# Nanobody mutations against an FMN-binding negative transcriptional regulator

Target, the FMN-binding negative transcriptional regulator from Aureispira (possibly one domain of it): MYIPSKFKLEDEAQIRAYIRQYPFATLITSSNNHPIATHLPFILEQEGDQWYLLGHMAKANPQWQLLEETQPLVIFQEPHAYISPSFYEKEENVPTWNYIAVHVYGQAELLPTNNQAIAVLEKTIEVFEKDFQVQWKKLDDAYKKRLLKGMVAFRIEIKTLEGKEKLSQNKTEQERQTISDGLLQSNDSSAQQLGEIMKNKL

Starting nanobody, numbered sequentially like the target: EVQLVESGGGLVQAGESLRLSCAASGSTIADAWVGWYRQPPGKQREGVAAIDDDDDTFYAESVKGRFAISKANAKNTVYLQMNSLRPEDTAVYYCKVTYDSGSYWGQGTQVTVSS

This is the structural model for those sequences.
Amino acid sequence: MYIPSKFKLEDEAQIRAYIRQYPFATLITSSNNHPIATHLPFILEQEGDQWYLLGHMAKANPQWQLLEETQPLVIFQEPHAYISPSFYEKEENVPTWNYIAVHVYGQAELLPTNNQAIAVLEKTIEVFEKDFQVQWKKLDDAYKKRLLKGMVAFRIEIKTLEGKEKLSQNKTEQERQTISDGLLQSNDSSAQQLGEIMKNKL
Amino acid sequence: EVQLVESGGGLVQAGESLRLSCAASGSTIADAWVGWYRQPPGKQREGVAAIDDDDDTFYAESVKGRFAISKANAKNTVYLQMNSLRPEDTAVYYCKVTYDSGSYWGQGTQVTVSS
Repeated sequence: MYIPSKFKLEDEAQIRAYIRQYPFATLITSSNNHPIATHLPFILEQEGDQWYLLGHMAKANPQWQLLEETQPLVIFQEPHAYISPSFYEKEENVPTWNYIAVHVYGQAELLPTNNQAIAVLEKTIEVFEKDFQVQWKKLDDAYKKRLLKGMVAFRIEIKTLEGKEKLSQNKTEQERQTISDGLLQSNDSSAQQLGEIMKNKL
Repeated sequence: EVQLVESGGGLVQAGESLRLSCAASGSTIADAWVGWYRQPPGKQREGVAAIDDDDDTFYAESVKGRFAISKANAKNTVYLQMNSLRPEDTAVYYCKVTYDSGSYWGQGTQVTVSS
């Protein structure tokens, strides 16, 4: 990813915090110069000193067949917002976008056994809807096995973690405050979240 | 230590059949996920067929109807029956066995299909 130095996010713990808050991503693999993409949420998991992205996809999606033999790219690209020139005190400003972006390069490993796949689903429930755990425990094992036959679970060992914060860092503190206030008043939830991120940095 | 040995590769003509074997030692394959992969010349290794721990089978579209995967639990062996072979099936074929604890790969066996 192209990252100007003033927008580069160096702190990996902060990058991981963005992944947790905005877990829906694009998984990209390439074969014979042809990119294939899937959109899915990822779960961060730590094992010893190593970090992993945990996910699953439909078994009918052929991307998993090449996944272990390629270097996948995972893109997280939330939140983002349009920044109007009307936020600035000076007329010599142009429209732009503020955004968070995270790129992950890694090594994938399939988790294809029933026990591995069920563990991925249970982790997904724990992270995204823990109250469903009660209902999940009541479902019979034959039903759970049928759900697993339609999916392939996997993890990606994180090798490279790149973060970009474009948050008007090149503007004055007064301009950043005006932008943050304007974004917080937006009807768009992505703009509101970005305004909150900017506010917390002021 | 789990070890996997592929065998049954060779040179054949288009339209002929081969049966590949993957013999496992050091652990049983009865409850394992087993996949066959192939690496064509100058290309990435790709999944071809799999048999899960419930013995359900899965195939890449390019081999569906021509290839058949099976387990022989008494011999701790997985087979890939390859029928109606094409020059495009020329590759090194690998088996992979996945247990809950991890995965193991064989060394590969060459299959060459001439026109």

All structures and changes in binding described here come from computer predictions, and none has been measured.

## CDR3 and the target's Thr113 to Gln116

Q: What does Tyr99Met, in CDR3, do to the starting design?

A: It is expected to hurt. The backbone of Tyr99 hydrogen-bonds to the target's Gln116, whereas Met99 only grazes Thr113 and Gln116. The binder's Asp52 also switches its salt bridge from target Lys149 to Lys59, and its Trp33 gains contact with Trp64. The ring may help position the loop's backbone. The start remains the working design.

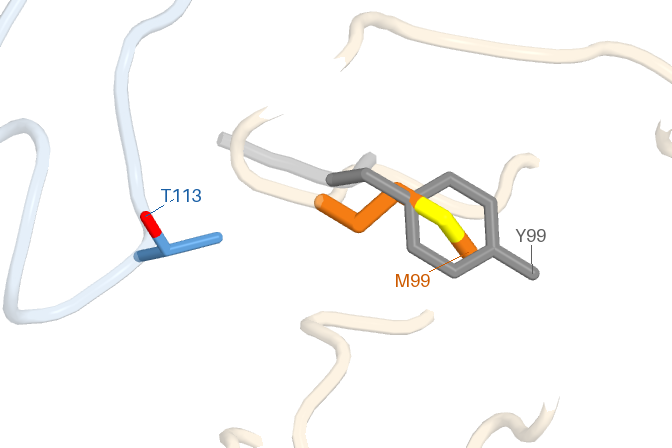
Tyr99Met beside target Thr113, with the old side chain in gray, the new one in orange and target residues in blue. These views use one predicted model apiece and draw its polar contacts as dashes; the discussion ignores those that don't recur across predictions.

Q: How does the CDR3 mutant Tyr99Lys + Asp100Arg fare?

A: The predicted loss is large. Before the change, Asp100 hydrogen-bonds to the target's Thr113 and Asn115, rests against Asn115 and, like Tyr99, bonds through its backbone to Gln116. The mutant cannot be placed reliably on the target. Two long, positive side chains may suit this polar site poorly, but their effects cannot be separated.

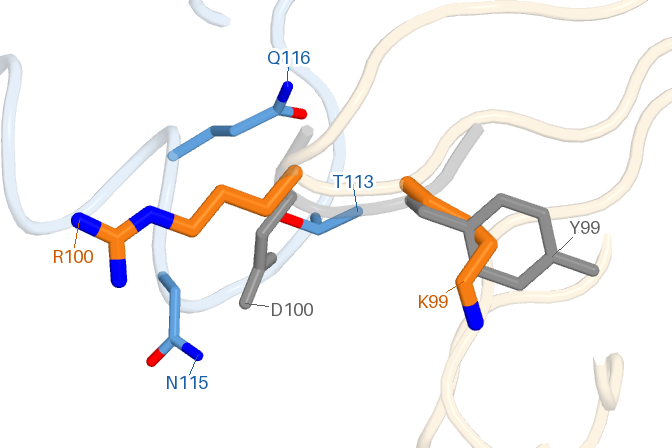
Tyr99Lys + Asp100Arg laid onto the earlier pose, near target Thr113, Asn115 and Gln116.

Q: What about Asp53Pro + Asp100Ile, in CDR2 and CDR3?

A: This pair is expected to hurt badly. Asp53 lies against the target's Asn114, hydrogen-bonding to its side chain and backbone, while Asp100 holds the neighboring residues. Neither new side chain can form hydrogen bonds, and no dependable binding position emerges. Either mutation could be responsible.

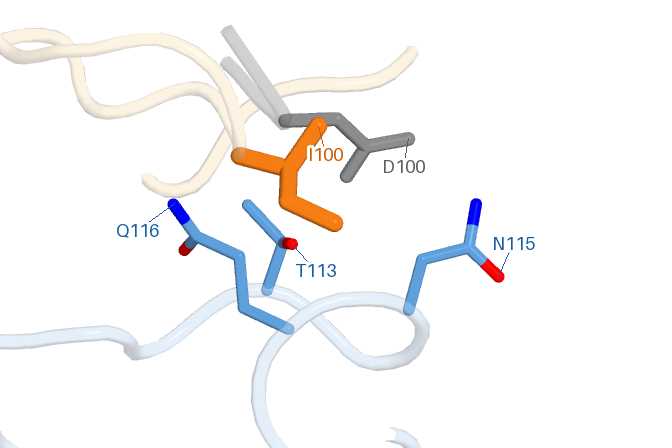
Asp100Ile from the double mutant, laid onto the earlier pose near target Thr113, Asn115 and Gln116.

Q: What is the effect of Asp100Ser alone?

A: It brings a large predicted loss, again with no trustworthy model of the complex. Serine is polar, but shorter than aspartate and uncharged. One hydroxyl probably cannot replace a carboxylate that engages both Thr113 and Asn115 on the target.

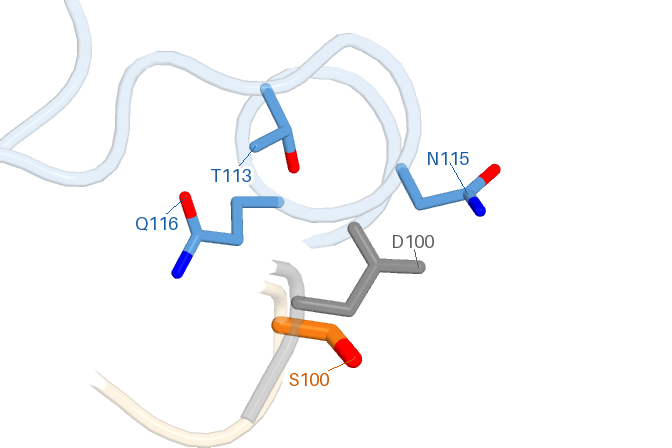
Asp100Ser laid onto the earlier pose, near target Thr113, Asn115 and Gln116.

## CDR2 and the target's Asn114 and Lys149

Q: How does Asp56Gln, in CDR2, compare with the working design?

A: A loss is predicted. Asp56 lies against the target's Lys149 and forms a salt bridge with it, while Gln56 only brushes Lys149 and Lys59. The binder's Asp52 and Asp54 lose their bridges to Lys149 too, though Asp52 finds Lys59 and Trp33 reaches Trp64. The longer side chain may unsettle the whole group around Lys149.

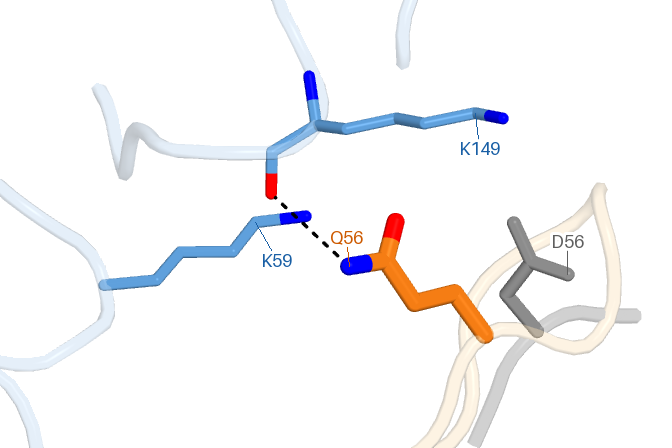
Asp56Gln with target Lys59 and Lys149.

Q: What follows from Asp53Glu in the same loop?

A: It is expected to help, and the mutant becomes the working design. Glu53 gives up the hydrogen bond to the side chain of target Asn114 but keeps the one to its backbone, and now lies against Thr113 as well as Asn114. The binder's Phe58 also meets Trp64. The extra methylene seems to add reach while preserving the charge.

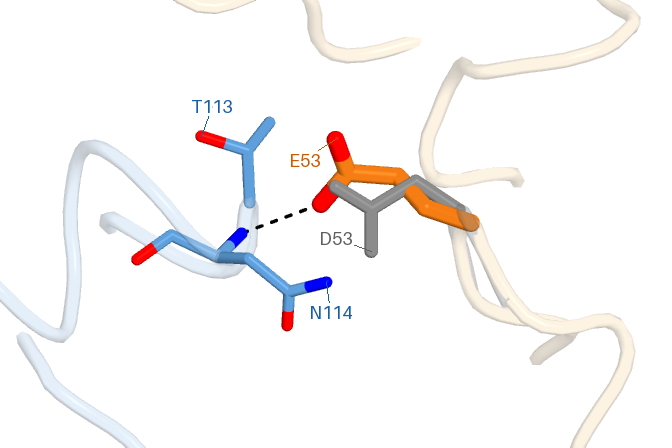
Asp53Glu with target Thr113 and Asn114.

## CDR3 and the target's Glu68, Leu110 and Pro112

Q: What happens with Thr98Tyr in CDR3?

A: The result is a predicted gain, so Tyr98 joins Glu53 in the working design. Thr98 touches only the target's Pro112. Tyr98 spans Pro112, Leu110 and Glu68 and hydrogen-bonds to Glu68, so a ring with a polar tip appears to match this partly nonpolar patch. Elsewhere, the binder's Trp33 takes over from Phe58 against Trp64, and Glu53 adds a bond to Asn114.

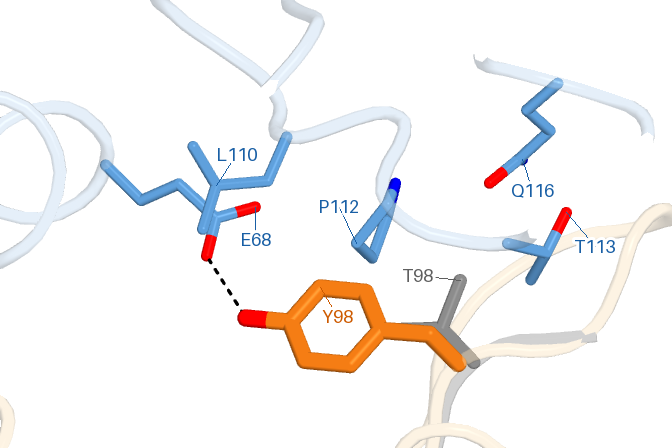
Thr98Tyr with target Glu68, Leu110 and Pro112.

## Across the three CDRs

Q: How does Thr28Asn + Asp56Ser, in CDR1 and CDR2, turn out?

A: The pair is expected to help, and both mutations are carried forward. Binder residue 28 has no lasting contact with the target before or after. Ser56 rests against target Lys149 in place of the salt bridge, so charge at 56 looks dispensable, and a small side chain may fit where glutamine does not. The binder's Asp54 gains a hydrogen bond to Asn114 as Glu53 loses one, and Phe58 settles against Trp64 and Gln65. Neither mutation can be credited alone.

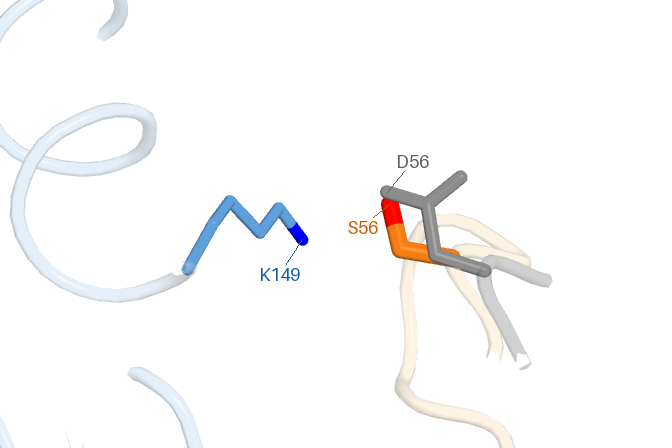
Asp56Ser from the double mutant, beside target Lys149.

Q: What does Asp100Ala do in CDR3?

A: It is expected to hurt substantially. Ala100 makes only glancing contact with the target's Thr113 and Gln116, and all the hydrogen bonds of Asp100 disappear. Even the backbone bond goes, suggesting that the carboxylate holds this part of the loop in place.

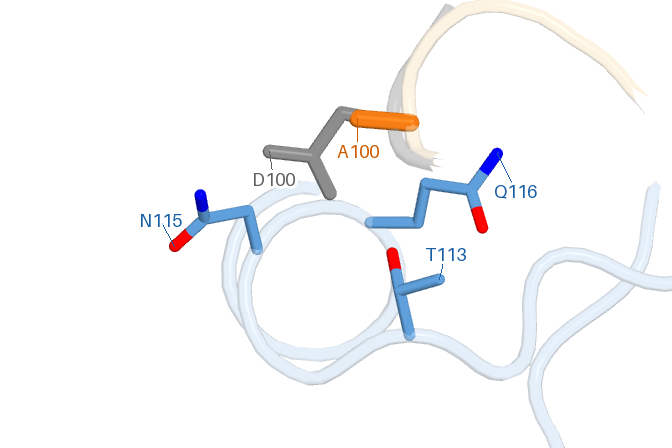
Asp100Ala with target Thr113, Asn115 and Gln116.

Q: What comes of Trp33Met + Asp54Tyr, in CDR1 and CDR2?

A: Together they give a predicted loss. Met33 touches the target's Trp64 and Pro112, as Trp33 does. Tyr54 keeps a hydrogen bond to Asn114 and adds one to the backbone of Lys145, but only leans on Lys149, where Asp54 forms a salt bridge. Binder Asp52 turns from Lys149 to Lys59.

The framework contacts shift too: Gln44 and Gly47 lose hydrogen bonds to target Ser31 and Gln65, while Tyr37 gains contacts with Glu68 and Glu69. This rearrangement may be the cost, but it cannot be pinned on one mutation.

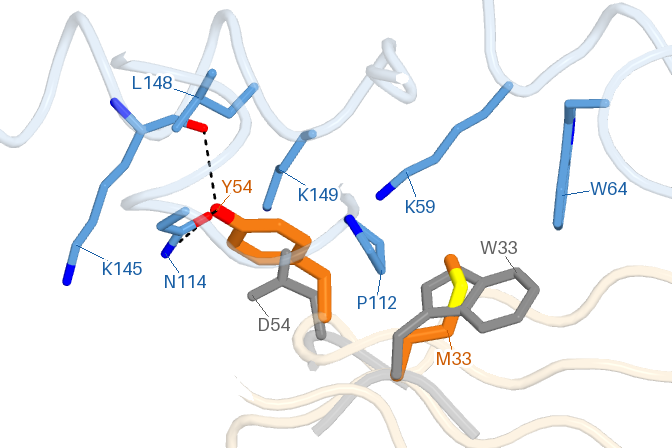
Trp33Met + Asp54Tyr with the old binder laid onto the new pose, near target Trp64, Pro112, Asn114, Lys145 and Lys149.

Q: What is the outcome of Glu53Arg in CDR2?

A: A large loss is predicted. Glu53 contacts the target's Thr113 and Asn114, but Arg53 finds no stable partner. Its neighbors suffer too: Asp54 lets go of Asn114, Ser56 leaves Lys149, and Asp52 switches from Lys149 to Lys59. Asn114 lies at the start of a helix, where exposed backbone NH groups typically welcome an acid, which may explain why reversing the charge is costly.

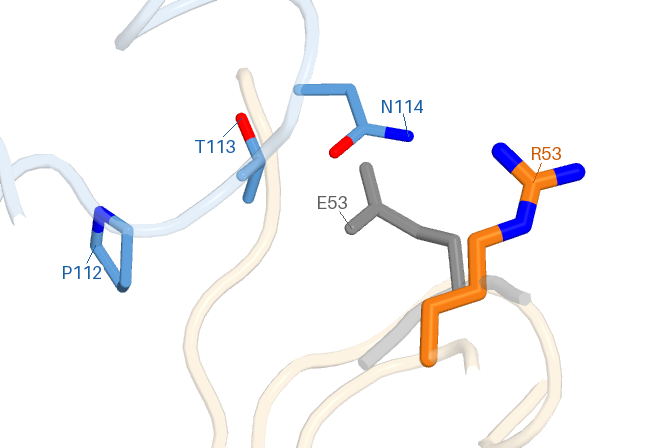
Glu53Arg with target Pro112, Thr113 and Asn114.

## CDR3 and CDR2 on either side of the target's Pro112

Q: How does the reversion Tyr98Thr fare?

A: It is expected to hurt. Thr98 keeps contact with the target's Pro112 but gives up Leu110 and Glu68, including the hydrogen bond, and binder Trp33 parts from Trp64. This agrees with the forward mutation: threonine seems too short to cover the patch.

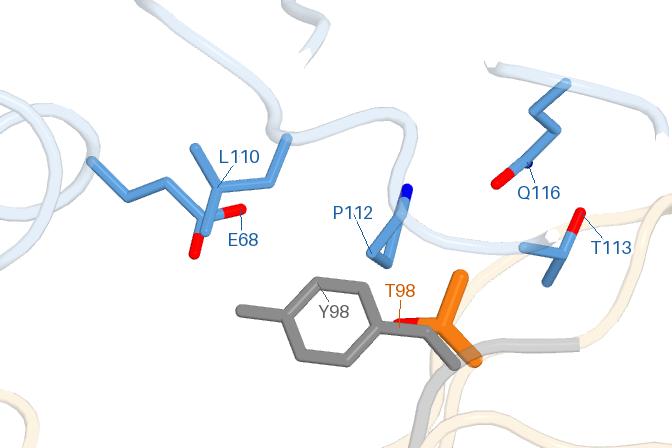
Tyr98Thr with target Glu68, Leu110 and Pro112.

Q: And Tyr98Arg?

A: Here the predicted loss is large. Arg98 keeps the target's Pro112 but exchanges Glu68 and Leu110 for a salt bridge with Glu109 and a hydrogen bond to Gln116. Binder Trp33 loses Trp64 and Phe58 loses Gln65, while Gln44 and Asp54 add contacts with Glu69 and Lys149. The new polar bonds apparently cannot replace the ring's fit, though the contacts do not fully explain the size of the drop.

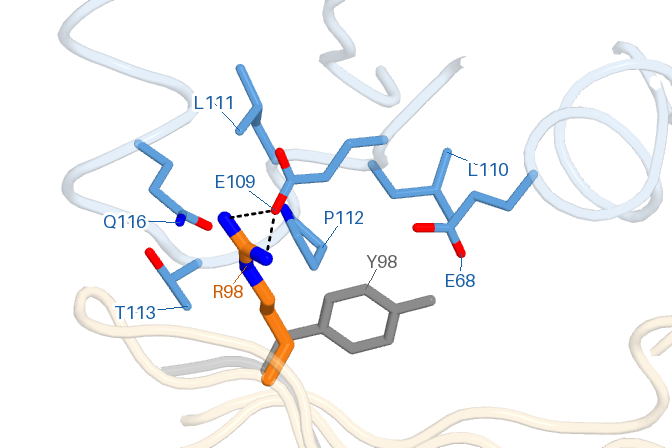
Tyr98Arg with target Glu68, Glu109, Leu110, Pro112 and Gln116.

Q: What does Glu53Leu + Tyr98Val do?

A: The combination is expected to hurt greatly. Leu53 touches only the target's Thr113, losing Asn114, and Val98 touches only Pro112, losing Glu68 and Leu110. The binder's Trp33 and Asp54 release Trp64 and Asn114, and Asp52 moves from Lys149 to Lys59. Both new side chains lack hydrogen-bonding groups, so each plausibly contributes.

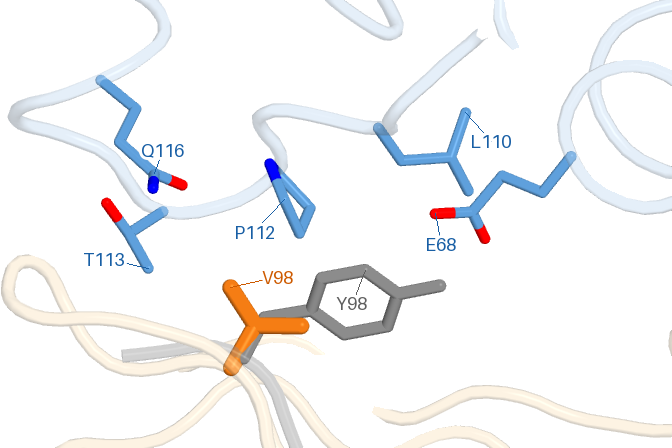
Tyr98Val from the double mutant, with target Glu68, Leu110 and Pro112.

Q: What is the effect of Asp100Ile by itself?

A: It causes a large predicted loss. Ile100 still lies against the target's Asn115, but the hydrogen bonds to Thr113, Asn115 and Gln116 are gone. Nonpolar bulk seems no substitute for the carboxylate, and the working design keeps Asp100.

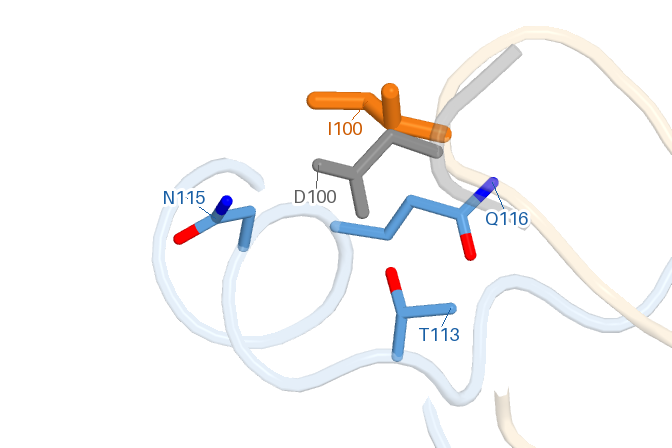
Asp100Ile with target Thr113, Asn115 and Gln116.

## The whole interface

The best design carries Thr28Asn + Asp53Glu + Asp56Ser + Thr98Tyr, with a confidently modelled interface and a large predicted gain over the start.

Its sequence: EVQLVESGGGLVQAGESLRLSCAASGSNIADAWVGWYRQPPGKQREGVAAIDEDDSTFYAESVKGRFAISKANAKNTVYLQMNSLRPEDTAVYYCKVYYDSGSYWGQGTQVTVSS

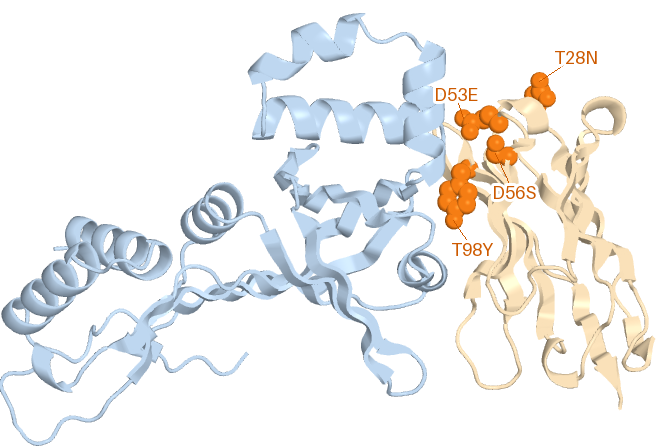
The final complex, with the target in pale blue, the binder in pale orange and side chains that differ from the start as orange spheres.

The predictions favor acidic binder side chains along the target's Thr113 to Gln116: aspartate at 100, where every replacement tried is costly, and glutamate at 53. They favor tyrosine at 98, covering Leu110 and Pro112 and bonding to Glu68, and keeping Tyr99 beside it. Around the target's Lys149, the preferred arrangement is Asp52 and Asp54 with a small residue at 56, though Ser56 is tested only alongside Asn28.

In the model, the binder's Trp33 and Phe58 supply aromatic contact with Trp64, Arg45 and Lys96 pair with Glu69 and Glu68, and Gln44 and Gly47 bond to Ser31 and Gln65. None of these six is tested alone.

The predictions argue against arginine at binder position 53 or 98, a short side chain at 98, glutamine at 56, methionine at 99, and any trade of the carboxylate at 100 for a small or nonpolar group.